Interviewer: The target is a heme oxygenase family protein from an unclassified Methyloversatilis.

Target sequence: MHGASITAGLAARLRTETAPLHRHAERSGLMARLLQGRIETRAYCSLLRSLHLIYDALESGLALHAGRPDIAPLCLPELPRTAALHDDLCALHGSSWSDDILPTKAAIEYAARLKALSVEQPALLASHSYVRHLGDLHGGQVLGRVVSGALQLQDGRGTRFYAFDGEVGSLIRRYRDGLDTLPQDAARIDALVAEAQSGFRRHIAMFDELAAAMPG

Starting minibinder: MDDDDFFDDDDDDDDEDDELFQEAAEEAYRLIKRGGGSEEELEKFYDLLDALWNYPDDTEAIAEYLRR

Predicted starting complex, target first:
């Protein structure tokens, strides 16, 4: 199983080797409820609060390292979501969201991992950009519509997280092209894949924690 | 040699692929709204999400799904 995958490029390895965890995350905890349209504003804001912490850590790390050749190709200006998450939380909860809503323990630990990576192994931030930003591009069209329907939102209010400047399909292609320009030696690919798998596991833990806090 | 530079007219193909991606996302939403949580419709929903995740590497999977 491992020999044939060694010759595949980074984008193909990431997609293939994280697919089971990605499918698991879509069926986990609060995320399963969200995708099935069974979510209320309070629960959704709890998810966004935890995501804001994660995106802030990730996007700060990427910005700090945007000059690195192993980060720069992924730094498309349309991708950052931290400001959109801020706007959505303000619209849906109010300006005091950061004080009123506690992030999950899983989100706190994930943000701490991202901050440690930014200091110690910034190349591995690319794995978490893959998990979040490429995931946002692929899933955002569906999630945005589901959230708008479930929460009866109009005119983009509260769903700026899913809105990207430009064509989403083109952004996906540009992002995947960027992945293909990163160094592709086997050891680097292995490390990036393992870190992306860790990112999906951290999301599963967060979604389960959110569901446990928000029964029903 | 210079002609391997890219004044490539593939922009029209990209637009068609983007429309396919958008149509698939709309169909995924319809499955959830229409299905009300039936196990069969939920399975189709997740299969379509899987196909969307392979965009743009496997647009035929998406197109085949939408032809049903």
């Amino acid at each position: 199983m491992h020999g044939a995958s060694i010759t595949a490029g980074l984008a193909a390895r990431l997609r293939t080797e994280t697919a089971p965890l990605h499918r698991h995350a879509e069926r986990s905890g609060l995320m399963a409820r969200l995708l099935q349209g069974r979510i209320e504003t309070r629960a959704y804001c709890s998810l966004l609060r935890s995501l804001h912490l994660i995106y802030d850590a990730l996007e700060s790390g990427l910005a700090l390292h945007a000059g690195r050749p192993d980060i720069a190709p992924l730094c498309l200006p349309e991708l950052p979501r931290t400001a959109a998450l801020h706007d959505d939380l303000c619209a849906l909860h109010g300006s005091s969201w950061s004080d009123d809503i506690l992030p999950t323990k899983a989100a706190i630990e994930y943000a701490a991992r991202l901050k440690a990576l930014s200091v110690e192994q910034p190349a591995l931030l690319a794995s978490h950009s893959y998990v979040r930003h490429l995931g946002d591009l692929h899933g955002g069209q569906v999630l945005g519509r589901v959230v708008s329907g479930a929460l009866q939102l109009q005119d983009g209010r509260g769903t700026r997280f899913y809105a990207f400047d430009g064509e989403v399909g083109s952004l996906i292609r540009r992002y995947r092209d960027g992945l293909d320009t990163l160094p592709q030696d086997a050891a680097r690919i292995d490390a990036l894949v393992a870190e992306a798998q860790s990112g999906f596991r951290r999301h599963i833990a967060m979604f389960d924690e959110l569901a446990a806090a928000m029964p029903g | 040699m210079d002609d391997d530079d890219f004044f490539d007219d593939d922009d029209d193909d990209d637009d068609e692929d983007d429309e396919l991606f958008q149509e698939a996302a709309e169909e995924a939403y319809r499955l959830i709204k229409r299905g009300g949580g039936s196990e069969e419709e939920l399975e189709k929903f997740y299969d379509l999400l899987d196909a969307l995740w392979n965009y743009p590497d496997d647009t035929e999977a998406i197109a085949e799904y939408l032809r049903r």

Designer: Every structure and outcome here is computed, with no experimental confirmation.

Interviewer: We begin with F45->L in the binder's second helix, where phenylalanine rests against target L35 and V142. Is the binder predicted to become less sticky?

Designer: No, stickier, so this becomes the incumbent. Leucine keeps L35 and gives up V142. A smaller hydrophobic side chain may fit more comfortably, though the contacts don't settle why.

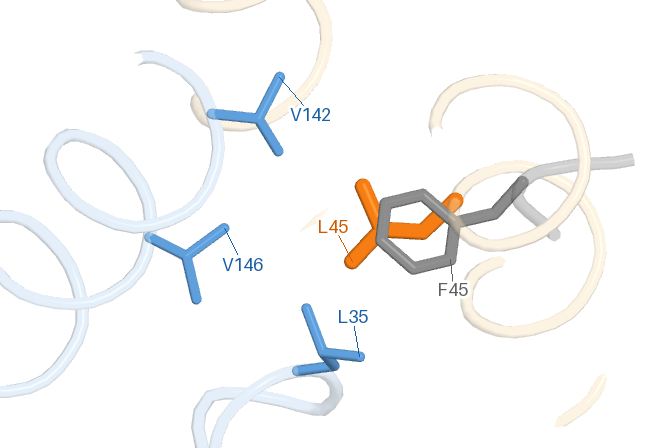
F45->L beside target L35, V142 and V146, with the old side chain gray, the new one orange and target residues blue. Each close-up shows one of several predicted models, with close polar atoms joined by dashes; some don't hold up in repeat predictions, and the text doesn't count them.

Interviewer: Next is D18->Y + L49->D. D18, in the first helix, contacts target E167 and the backbone of V168 and G169; L49, in the second, touches target E26, L35 and V142. Tighter or looser?

Designer: Much looser, by prediction. The pose shifts, tyrosine only grazes E167, and aspartate turns to target R15 and H138. Losing leucine's hydrophobic packing may outweigh that new salt bridge, but either change could contribute.

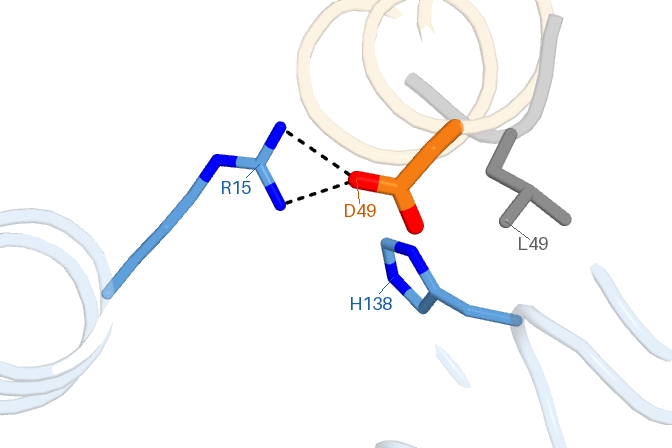
L49->D near target R15 and H138, with the old binder overlaid on the new pose.

Interviewer: Y46->D + L49->R replaces that leucine and a second-helix tyrosine that lies against target E26, R27 and L35, hydrogen-bonding to E26's backbone. Does it compromise recognition?

Designer: Yes, severely in the prediction, and no reliable pose emerges. Two charges around the nonpolar L35 probably cost too much.

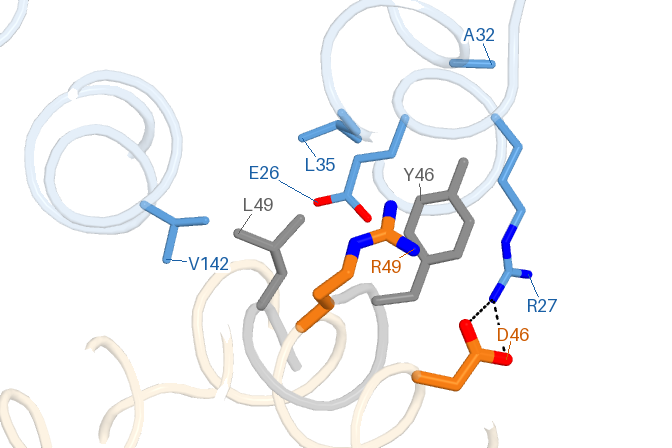
Y46->D + L49->R with target E26, R27, L35 and V142.

Interviewer: In G37->V + L52->A, the loop glycine brushes target Q36 and R38, and the second-helix leucine meets target V142. Is the variant worse than the incumbent?

Designer: No, it's predicted to be better, and both changes carry forward. Valine packs against Q36, while alanine's backbone hydrogen-bonds to target H138. Adding bulk at one spot and trimming another may seat the binder better.

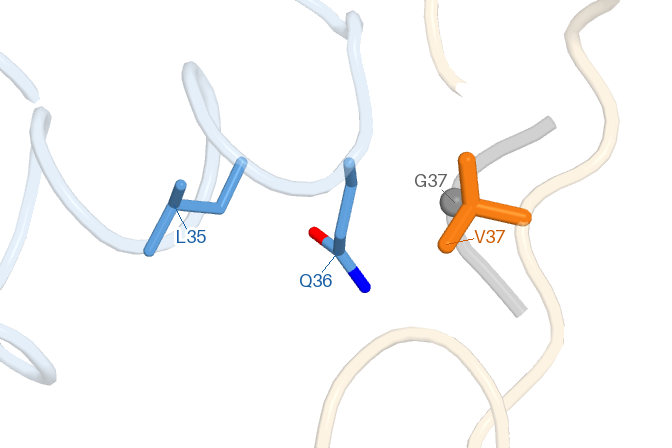
G37->V beside target L35 and Q36.

Interviewer: F7->L alters a loop residue with no stable target contact. Is it true that binding would be unaffected?

Designer: Yes, essentially, as modelled. Leucine makes no lasting contact either, which probably explains it. We keep F7.

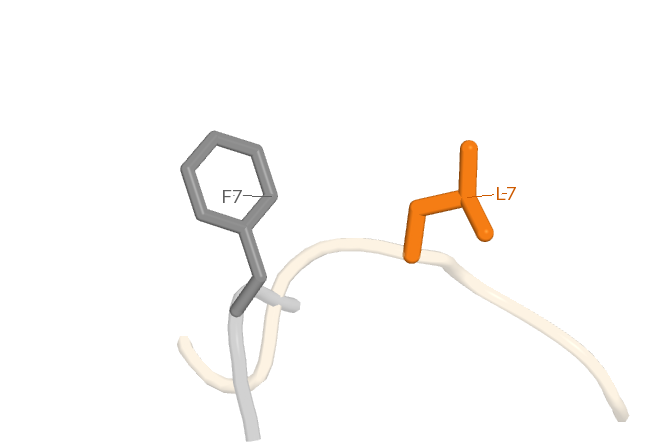
F7->L, with the old binder overlaid on the new pose and no target residue close enough to draw.

Interviewer: Now L49->E + D57->K. L49 nestles among target E26, L35, V142 and L143, and loop residue D57 pairs with target R176. Should this bind worse?

Designer: Yes, it's expected to be far worse, with no dependable placement. Glutamate brings charge into a largely greasy patch, and lysine would face a positive arginine. Either could do the damage.

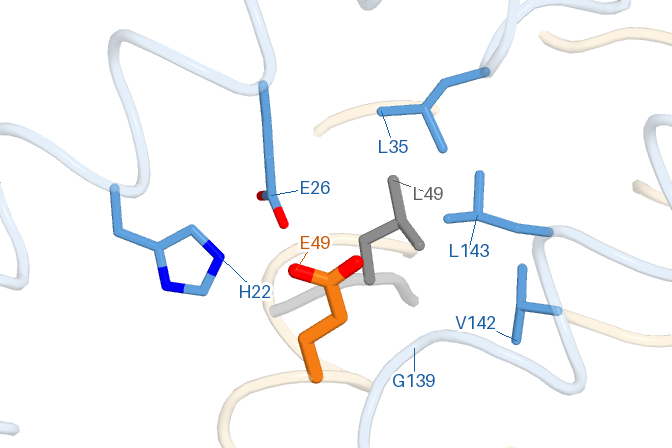
L49->E among target E26, L35, V142 and L143.

Interviewer: On the first helix, F21->D + A25->T replaces residues touching target Q141 and V142, and R145, respectively. Does the binder get less sticky?

Designer: Yes, far less in the prediction, which finds no convincing complex. Aspartate likely can't replace the ring's hydrophobic cover, and branched threonine may crowd R145 or strain the helix.

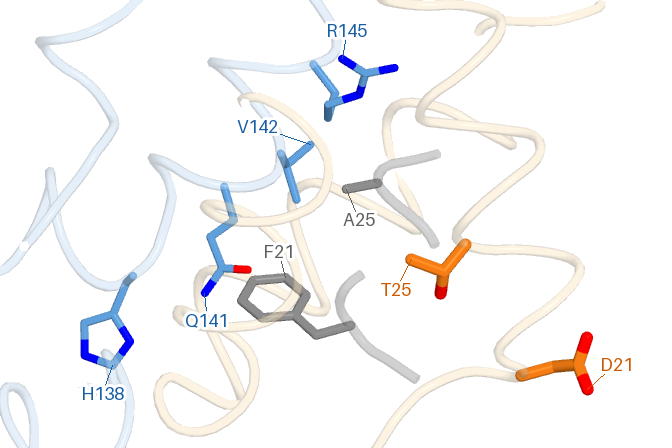
F21->D + A25->T near target Q141, V142 and R145, with the variant overlaid on the earlier pose.

Interviewer: On the same helix comes Q22->K + I32->M. Q22 skims target Q141, and I32 sits against target L35, V146, G149 and A150. Tighter or looser?

Designer: Neither, really, by prediction, so the incumbent stays. Lysine finds no steady partner, and methionine keeps isoleucine's contacts.

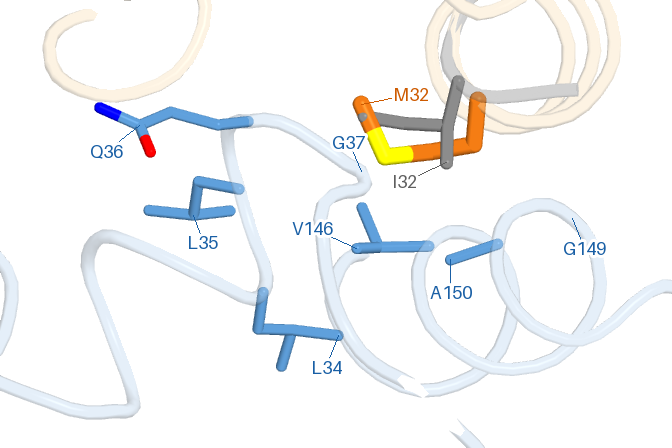
I32->M beside target L35, V146, G149 and A150.

Interviewer: Does I32->M alone, against that same patch, compromise recognition?

Designer: No, predicted recognition is about the same, and I32 stays. With the contacts preserved again, this patch seems to accept either hydrophobic shape.

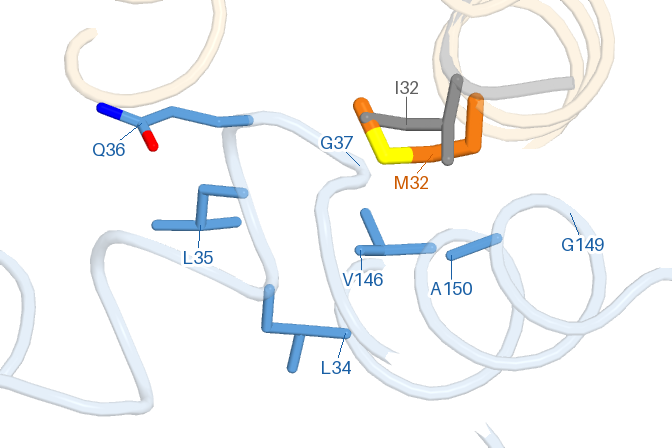
I32->M alone, with target L35, V146, G149 and A150.

Interviewer: Take Y29->D + Y46->Q. Y29, on the first helix, covers target R145, S148 and G149, while Y46 leans on target R27 and L35. Is this worse than the incumbent?

Designer: Yes, it's predicted to be much worse, and the pose becomes uncertain. Aspartate might seem to suit R145, but it probably can't replace a ring's broad packing. This round doesn't separate the two changes.

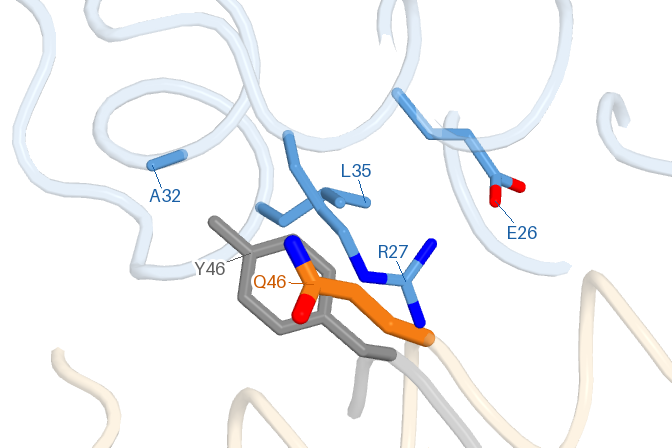
Y46->Q near target E26, R27 and L35.

Interviewer: Y46->G + D57->E removes the ring beside target R27 and L35 and lengthens the acid paired with target R176. Would binding be unaffected?

Designer: No, computed binding drops sharply, without a trustworthy pose. Glutamate preserves the charge, so I suspect glycine, which offers no side chain and tends to destabilize helices.

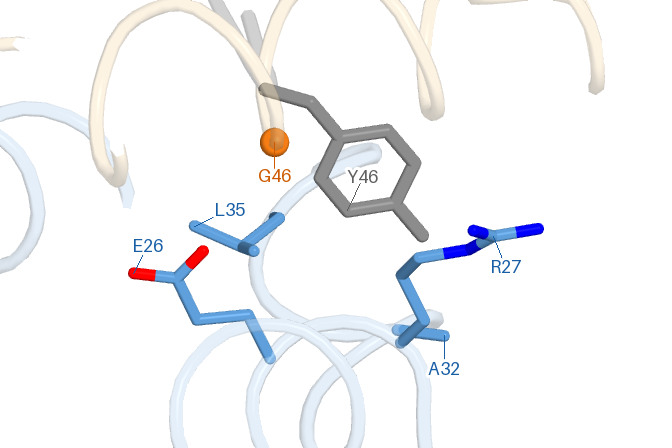
Y46->G near target E26, R27 and L35.

Interviewer: A25->M + Y46->W enlarges the residue against target R145 and the one against target R27 and L35. Should it bind worse?

Designer: Yes, far worse in the prediction, with no clear way to dock. Extra bulk may not fit at one or both sites.

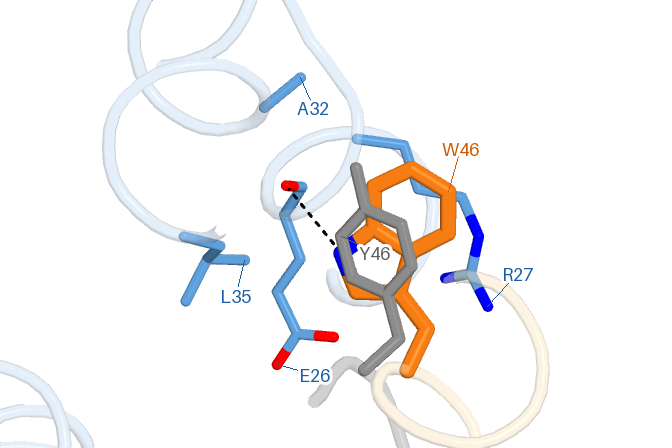
Y46->W near target E26, R27 and L35.

Interviewer: Next is E26->D + K33->R on the first helix. The binder's E26 forms a salt bridge with target R145, and K33 just reaches target G149. Less sticky?

Designer: No, about equally sticky as modelled, so neither is kept. Aspartate retains the bridge, and arginine rests on target G149 and Q152 without evident benefit. Both preserve charge, which may be why little changes.

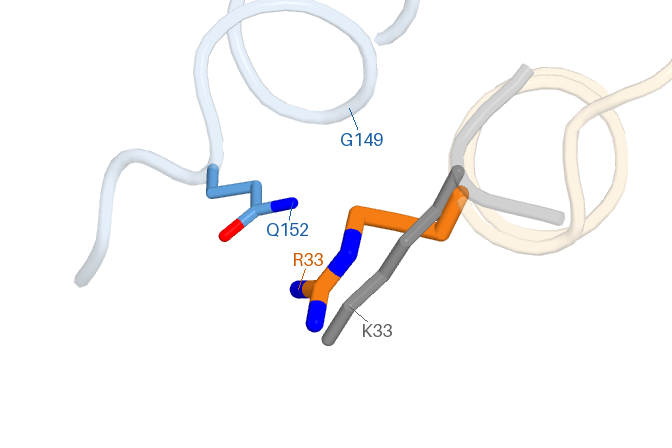
K33->R beside target G149 and Q152.

Interviewer: E26->A + Y29->D removes that bridge to target R145 and the ring over target R145, S148 and G149. Tighter or looser?

Designer: Predicted to be much looser, with no settled pose. Both pairs containing Y29->D fare badly, which casts suspicion on it, although the lost bridge may also matter.

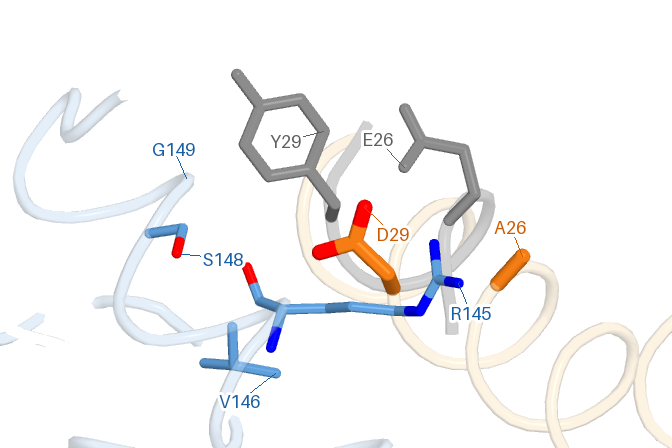
E26->A + Y29->D near target R145, V146, S148 and G149.

Interviewer: On the second helix, L42->V + Y46->Q shrinks the residue against target L35 and Q36 and the one against target R27 and L35. Is recognition compromised?

Designer: No, predicted recognition improves, making this the incumbent. Valine keeps both partners, and glutamine keeps R27, whose polar character may suit it. Which change helps is unresolved, but position 46 can evidently do without a ring here, pointing again to Y29->D in the earlier pair.

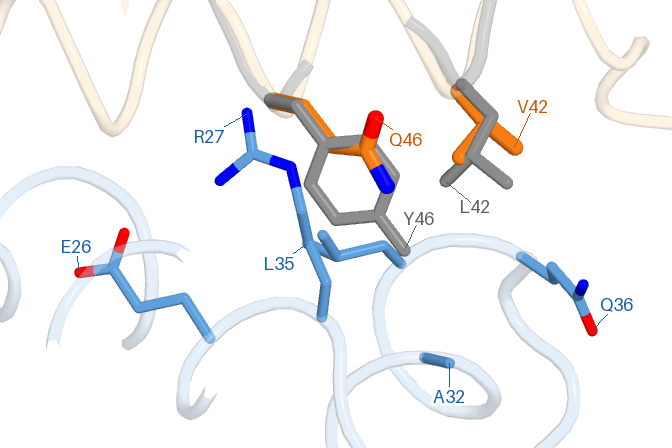
L42->V + Y46->Q with target R27, L35 and Q36.

Interviewer: A24->M + D47->E changes one residue on each helix, neither in regular contact with the target. Worse than the incumbent?

Designer: Yes, far worse by prediction, and no credible pose remains. The contacts don't explain it; methionine might disturb the binder's own packing.

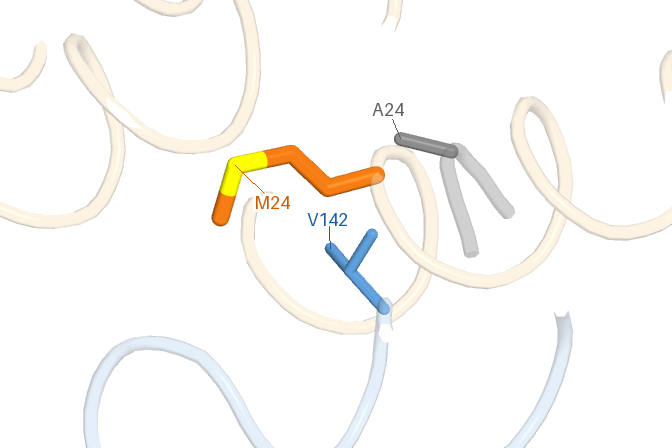
A24->M near target V142.

Interviewer: A24->M + V42->T combines that methionine with a change to the valine against target L35 and Q36. Would binding be unaffected?

Designer: No, expected binding falls steeply, again with an unreliable pose. A24->M is the shared suspect, though threonine's hydroxyl may also sit poorly against L35.

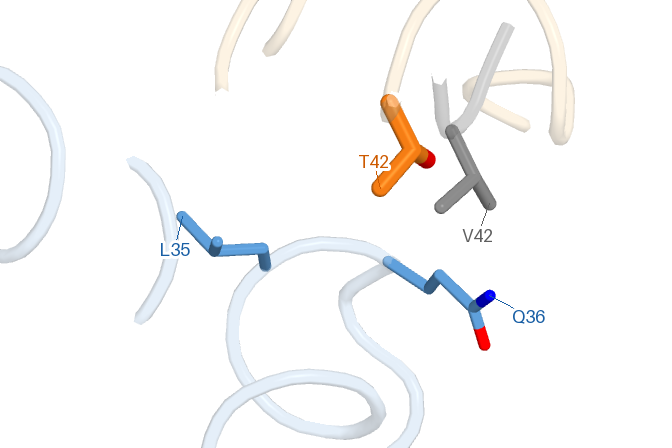
V42->T beside target L35 and Q36.

Interviewer: Which design comes out best?

Designer: The one carrying G37->V + L42->V + F45->L + Y46->Q + L52->A. It is predicted to bind far better than the start, with a confidently modelled interface.

Its sequence is: MDDDDFFDDDDDDDDEDDELFQEAAEEAYRLIKRGGVSEEEVEKLQDLLDAAWNYPDDTEAIAEYLRR

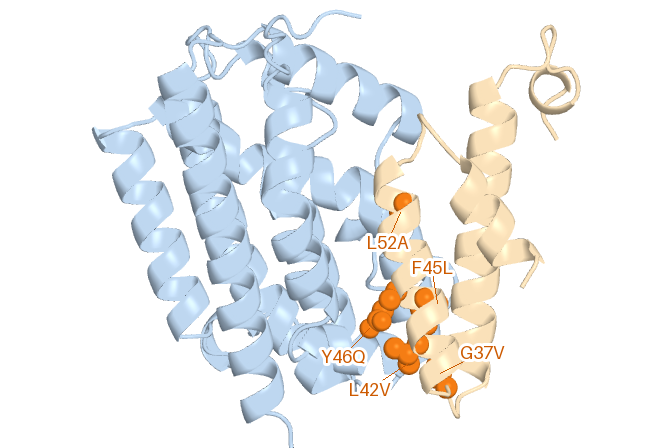
The final complex, with the target pale blue, the binder pale orange and side chains that differ from the start as orange spheres.

Interviewer: What does this target want from a binder?

Designer: The predictions favor hydrophobic side chains over target L35, V142, L143 and V146, supplied by binder F21, I32, V42, L48 and L49, with methionine also acceptable at 32. They favor keeping Y29 along target R145, S148 and G149. Binder W53 lies against target H22, L134 and H138 throughout the start and final models, though no round tests it.

Around that core, the favored design pairs acids with target arginines: D14 with R173, E26 with R145, D50 with R27 and D57 with R176. Modest side chains suit binder positions 37, 42, 45, 46 and 52.

The predictions argue against charge at binder position 49, aspartate at 21 or 29, bulk at 24 or 25, and glycine, aspartate or tryptophan at 46. Those warnings all come from paired changes, so the blame on any single residue remains an inference.